User: An arginine on the first helix of this target, a PadR-family transcriptional regulator from Nocardia, stands out in a largely hydrophobic site. What makes a minibinder suit that surface?

The target sequence: MRITPTVASVLREFLEDPSRSRYGFELMKCCEIPSGSLYPILARLERAAWIIGQSESIDPVKEGRPPRKHYRLTETGTVAARAALANFSAHLDKLSARLRLPVTD

The starting binder: HSSFSESISDIRFRLKLAILELENNPDAALSYAQSAKDSIINGADAGSPKAKRLRRLIDEIYERAEKSKRKLEEGKKAL

Computed backbone of the complex, before any changes:
């Protein structure tokens, strides 16, 4: 899985609480990214089995709306996302130090 | 939005993304830096030593991003 800035932001949001399901609109708001960027990322994560998407269990007639899809990390995805972000962050720390812009603790 | 509850860790992550984008995507770098600045200014610890260090870092990122924008624009005209 290639980690871009927007992918890293999405993974970081999922890792805030790996057991919590998230709607796409929540992820767009929290990560400050548009739907055109978000949904390709979610598709890649689903294809890699890092997340699982599920439609709500509602009666659309009774509720007056279609089911919304939500996503959560799988167990495999939680481990993989943590490893990917650690590597990404280590790369960024080396870059920021080289540029004399250290983002210290 | 929800109340400002973004952690210093979230702000630092945003700034690392800004630094990553400085050379080739300075508009993205400015966007990440502005997001971090807004979070600090609206935060409860805006006057703390950590917040002041982060604001100085943000100012330097702005300066470098603007310089990078100038270099990219000059490169286009030179072609």

Model: The structures and outcomes here are all computed, and none is measured. The binder's first helix runs past that arginine, target Arg12, and over a patch formed by target Pro5, Phe88, Leu92 and Leu95. Its first and third helices also hold the target's tail, Leu99 to Asp105. Each candidate is compared with the reference, the best design so far.

User: Does a candidate with L17F and Y32M bind less well than the reference?

Model: Yes, far less well, by prediction. Binder Leu17, on the first helix, rests against target Pro5 and Phe88, while Tyr32, on the second, grazes target Pro5 and Thr6. Phenylalanine may crowd that spot, but the candidate has no reliable pose to show which edit matters.

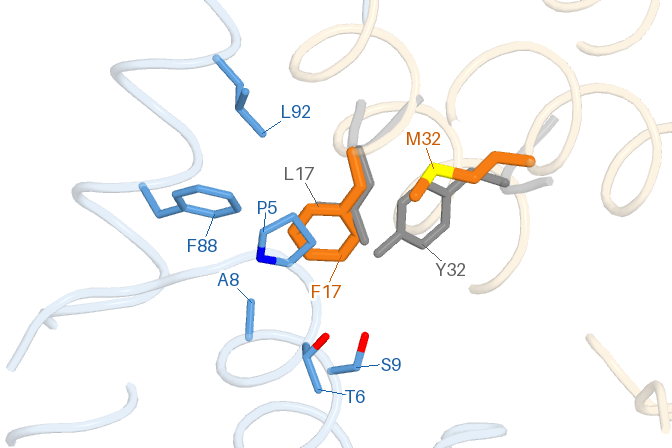
L17F and Y32M near target Pro5, Thr6 and Phe88, with old side chains gray, new ones orange and target residues blue. The close-ups each come from a single predicted structure, whose polar contacts are dashed; the text counts only contacts that most of the models share.

User: Will S35E with L57M let the binder engage more strongly?

Model: No, less strongly, the model predicts. On the second helix, binder Ser35 hydrogen-bonds to target Glu32, and glutamate puts a like charge there instead. On the third, methionine keeps Leu57's contact with target Leu101 but trades Val103 for Pro102. Either change could be costly.

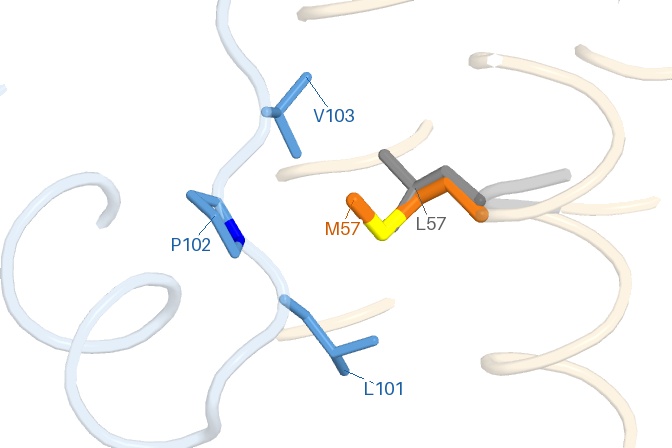
L57M beside target Leu101, Pro102 and Val103.

User: Would F13M outcompete the reference?

Model: No, it is predicted to lose. Binder Phe13, on the first helix, lies against target Ala8 and Arg12, and with methionine no dependable pose emerges. A flat ring probably supports the arginine better than a flexible chain does.

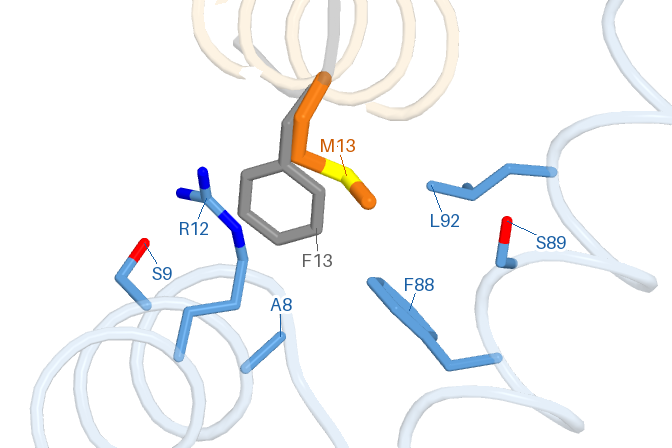
F13M near target Ala8, Ser9 and Arg12.

User: Does K16L bind less well?

Model: Yes, predicted binding is weaker. Binder Lys16, on the first helix, touches target Leu92 and Val103 and forms a salt bridge with Asp93. Leucine keeps both nonpolar contacts but loses the bridge. That loss seems to outweigh new hydrogen bonds from binder Arg12 and Lys50 to the tail's backbone.

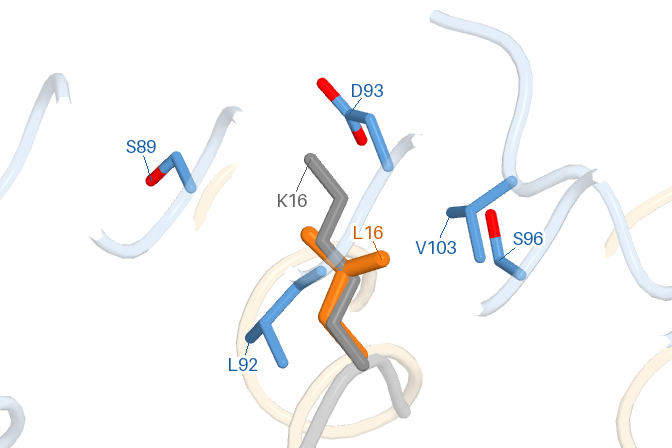
K16L among target Leu92, Asp93 and Val103.

User: Will R12N, K16T, L17N and L20Y together strengthen engagement?

Model: No, they are expected to weaken it. Binder Arg12 lies along target Val103 to Asp105 and hydrogen-bonds to the Thr104 backbone, while Leu20 covers the hydrophobic patch. These first-helix edits shorten the arginine, remove Lys16's charge and bring polar groups to the patch. With no settled pose, their effects cannot be separated.

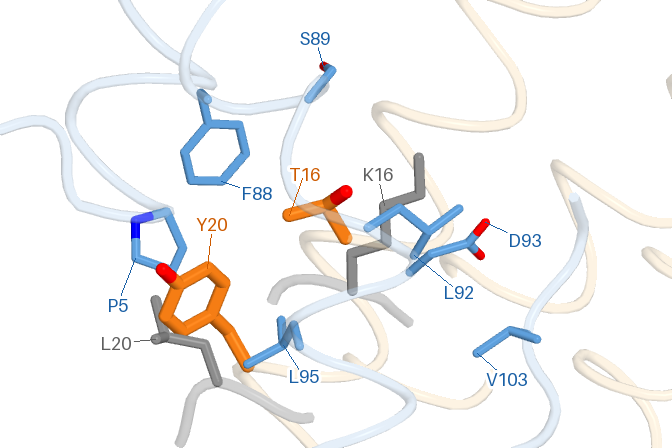
L20Y and K16T near target Pro5, Phe88, Leu92 and Asp93.

User: Would F13E with L57F outcompete the reference?

Model: No, in the prediction it loses by a wide margin. An acid replaces the ring beside target Arg12, and a bulkier group replaces the leucine against target Leu101 and Val103. Either might fit poorly, and the new pose is too uncertain to tell.

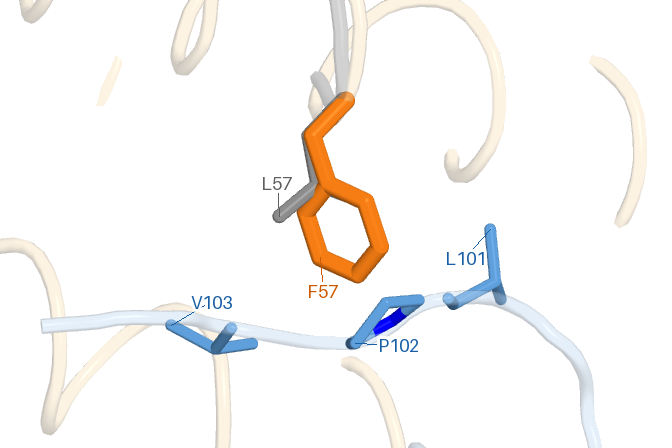
L57F, laid onto the earlier design's pose, beside target Leu101, Pro102 and Val103.

User: Does a candidate with S9M, R14D, K16R and L57F bind less well?

Model: Yes, much less well, as modelled. Methionine cannot make binder Ser9's side-chain hydrogen bond to target Arg12. R14D reverses a charge near target Cys30, K16R enlarges the partner of target Asp93, and L57F adds bulk at the tail. No trustworthy pose singles out a cause.

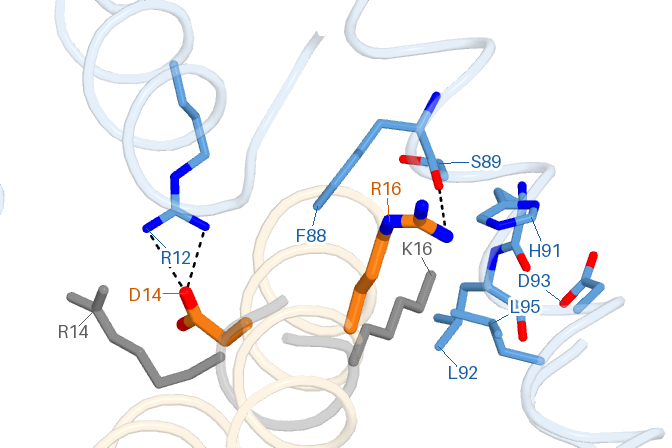
K16R and R14D with target Arg12, Phe88, Leu92 and Asp93.

User: Will R12L, L22Y, K50A and E60Y make the binder engage more strongly?

Model: No, far less strongly, by prediction. All four binder positions border the target's tail: Arg12 bonds to its backbone, Glu60 leans on Leu101, Leu22 brushes Leu101, and Lys50 brushes Asp105. Losing two positive charges near that acidic end may hurt, though the candidate's placement is unresolved.

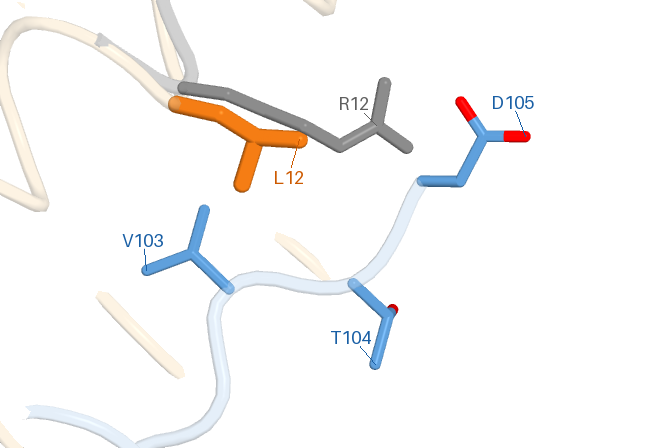
R12L, laid onto the earlier design's pose, beside target Val103, Thr104 and Asp105.

User: Would E21S, K50R, L57Y and I61M outcompete the reference?

Model: No, this candidate is expected to lose heavily. Binder Glu21, Lys50 and Ile61 only skim target Pro5, Asp105 and Leu101, respectively. Leu57 is more involved, so a large ring there is a suspect, but there is no credible pose to confirm it.

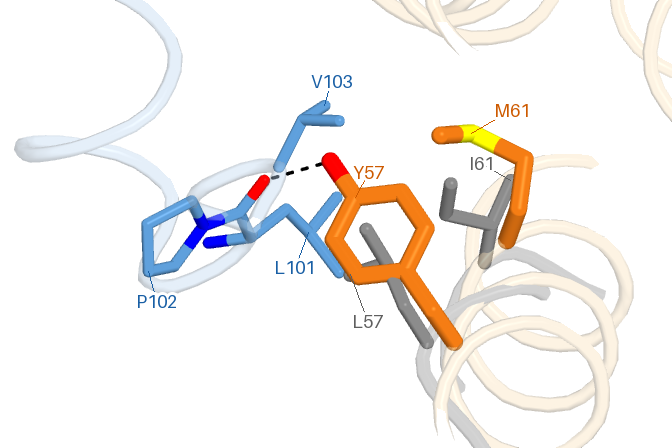
L57Y and I61M near target Leu101, Pro102 and Val103.

User: Does F13E alone bind less well?

Model: Yes, predicted binding is far weaker. The ring against target Ala8 and Arg12 is gone, and no firm pose remains. Glutamate might seem a natural partner for arginine, yet this spot apparently needs a broad nonpolar face. This edit could also suffice to explain the earlier result with L57F.

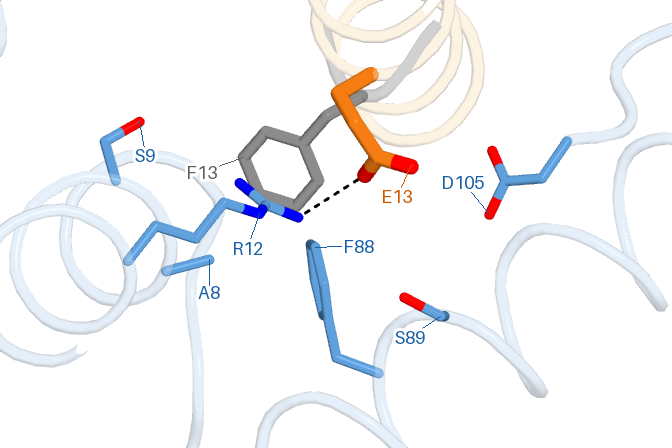
F13E near target Ala8, Ser9 and Arg12.

User: Will R64L let the binder engage more strongly?

Model: No, much less strongly, in the model. Binder Arg64, on the third helix, lies against target Leu101 and hydrogen-bonds to the Leu99 backbone. Leucine cannot make that bond, which plausibly anchors the tail, and the candidate finds no clear pose.

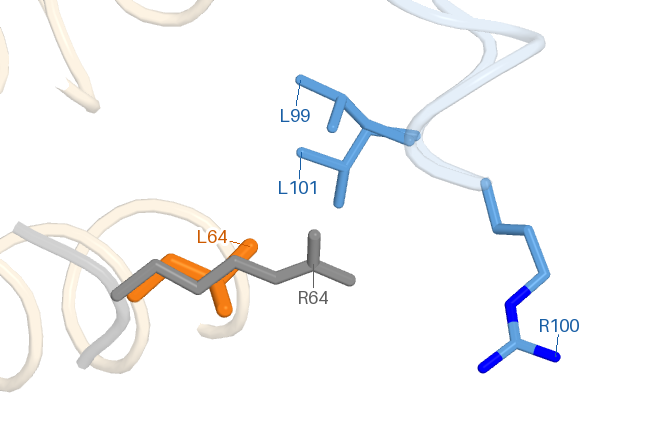
R64L beside target Leu99, Arg100 and Leu101.

User: Would L20F outcompete the reference?

Model: Yes, it is predicted to win. Like Leu20, binder Phe20 contacts target Pro5, Phe88 and Leu92, but it exchanges Leu95 for His91, and binder Glu21 now settles against target Pro5. The larger ring likely fills this hydrophobic, partly aromatic patch better. L20F is carried into the new reference.

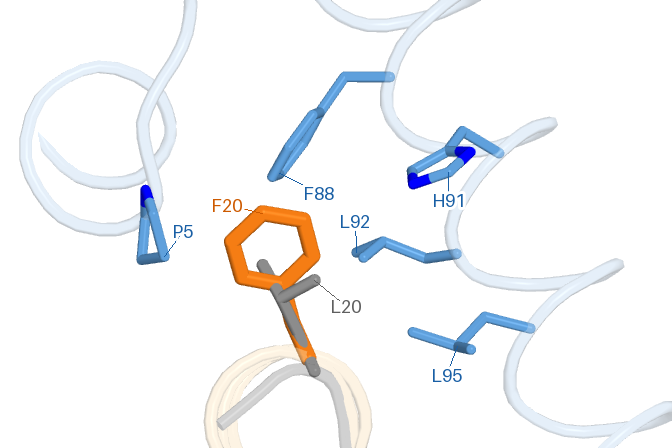
L20F among target Pro5, Phe88, His91, Leu92 and Leu95.

User: Does R14M with L57A bind less well than this reference?

Model: Yes, far less well, as computed. In the reference, binder Arg14 forms a salt bridge with target Glu32, whereas methionine makes no lasting contact. Ala57 touches only target Pro102, giving up Leu101 and Val103. Binder Arg12 and Lys16 also lose target Val103, although Arg64 gains contact with Leu99. Both the missing bridge and a looser tail may contribute.

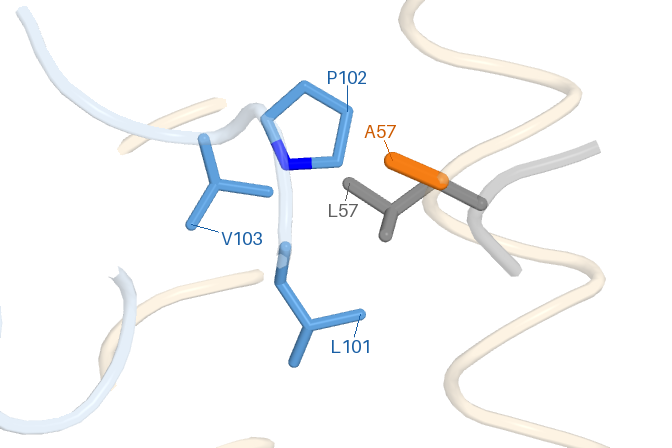
L57A beside target Leu101, Pro102 and Val103.

User: Will R12K with A51G strengthen engagement?

Model: No, predicted binding is about the same. Binder Lys12 keeps target Val103 and replaces arginine's bond to the Thr104 backbone with a salt bridge to Asp105, perhaps an even trade. Binder position 51 makes no steady contact either way. Neither edit is kept.

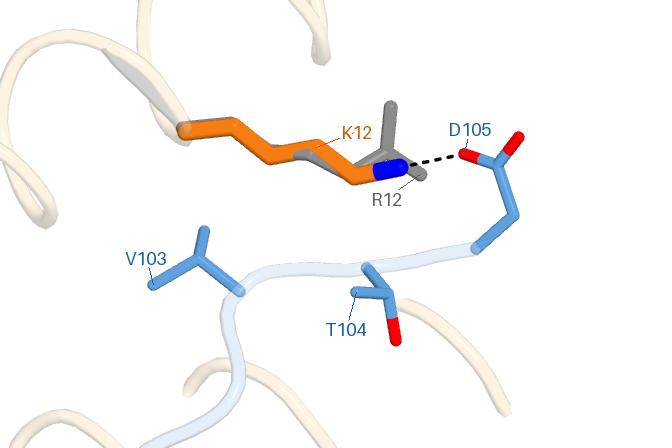
R12K beside target Val103, Thr104 and Asp105.

User: Would F13L with Y32W outcompete the reference?

Model: No, it is expected to fall far behind. Binder Trp32 meets target Pro5 as tyrosine does, while Leu13 keeps target Arg12 but loses Ala8. Binder Ser9 loses its hydrogen bond to that arginine, and binder Glu6 comes close to the like charge of target Glu16. This fits a preference for Phe13, though tryptophan may share the blame.

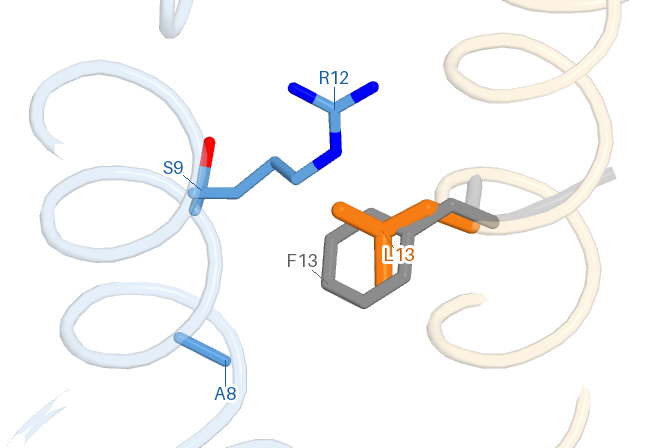
F13L near target Ala8, Ser9 and Arg12.

User: Does a candidate with D10L, S39R, L57T and E73A bind less well?

Model: No, it is predicted to bind better. Binder Leu10 lies against target Arg12 in place of aspartate's salt bridge, and Arg39, on the second helix, gains a bridge to target Glu32. Thr57 gives up target Val103 but keeps Leu101 and hydrogen-bonds to the Pro102 backbone, suiting a tail with exposed polar groups. Binder position 73 stays out of contact.

Nearby, binder Leu54 and Ile61 pick up target Val103 and Leu101, and binder Arg12 bonds to the Val103 backbone while easing off Asp105. No single edit can take the credit, and all four join the reference.

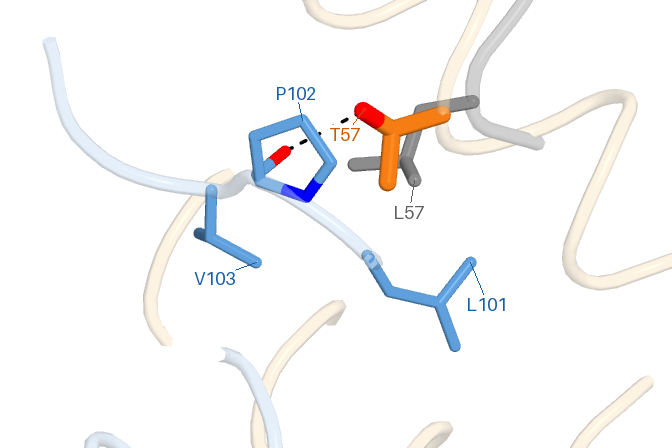
L57T beside target Leu101, Pro102 and Val103.

User: Will S2M with E63R let the binder engage more strongly?

Model: Yes, more strongly, by prediction. Binder position 2 is in the opening loop and 63 is on the third helix. Neither has a steady target contact before or after, so the contacts do not explain the gain. Both edits are kept.

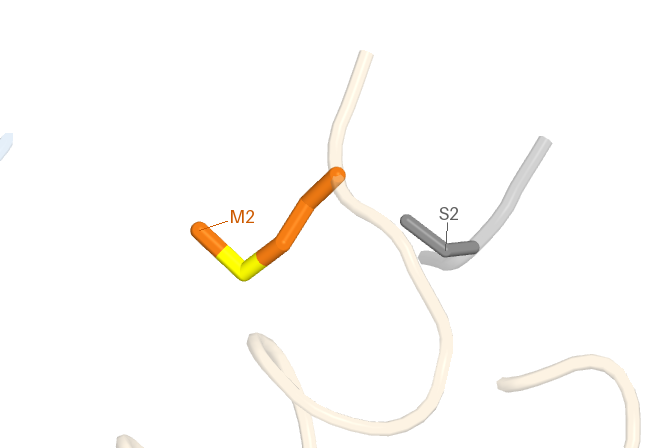
S2M, with the old binder laid onto the new pose and no target residue close enough to draw.

User: Would Y32G with R64I outcompete the reference?

Model: No, the model has it losing badly. Glycine removes binder Tyr32's contact with target Pro5 and may loosen the second helix. Ile64 keeps target Leu101 but loses the bond to the Leu99 backbone. That echoes R64L, although here the two edits are confounded.

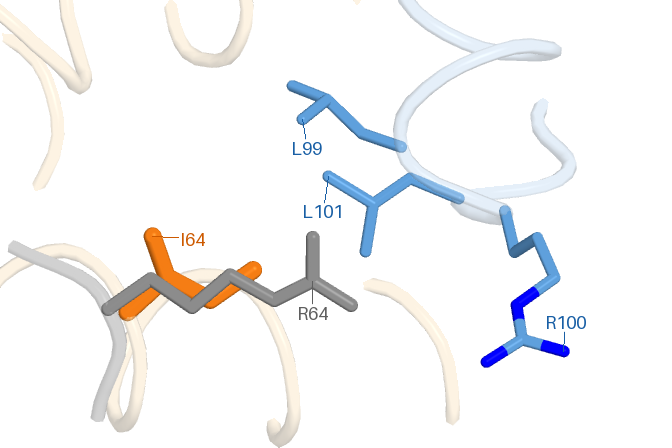
R64I beside target Leu99, Arg100 and Leu101.

User: Which design is best overall?

Model: The one carrying S2M, D10L, L20F, S39R, L57T, E63R and E73A. It is predicted to bind far better than the start, with a confidently modelled interface.

Its sequence: HMSFSESISLIRFRLKLAIFELENNPDAALSYAQSAKDRIINGADAGSPKAKRLRRTIDEIYRRAEKSKRKLAEGKKAL

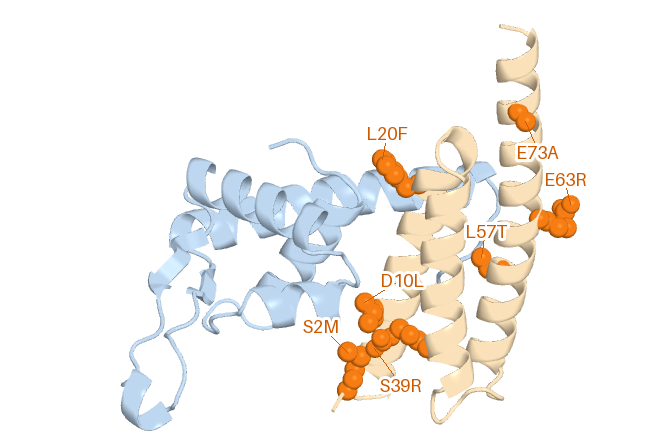
The whole final complex, with the target pale blue, the binder pale orange and side chains that differ from the start as orange spheres.

User: What does this target want from a binder?

Model: The predictions favor nonpolar cover for target Arg12, chiefly from binder Phe13, with Leu10 and a hydrogen bond from Ser9 alongside. On the target's hydrophobic patch, they favor binder Phe20, flanked by Leu17 and Ile19. Positive binder residues suit the target's acids: Lys16 for Asp93, Arg14 for Glu32, and arginine or lysine at 12 for Asp105. The Arg39 bridge is absent from the final model, so its role is less certain.

The target's tail appears to want nonpolar contact at Leu101 and Val103, plus backbone hydrogen bonds from binder Arg12, Thr57 and Arg64. The clearest things to avoid in the binder are replacing Phe13 with methionine or glutamate, and swapping Lys16 or Arg64 for leucine. An acid facing target Glu32, and alanine or a large ring at binder position 57, also look unfavorable, though these appear only alongside other edits.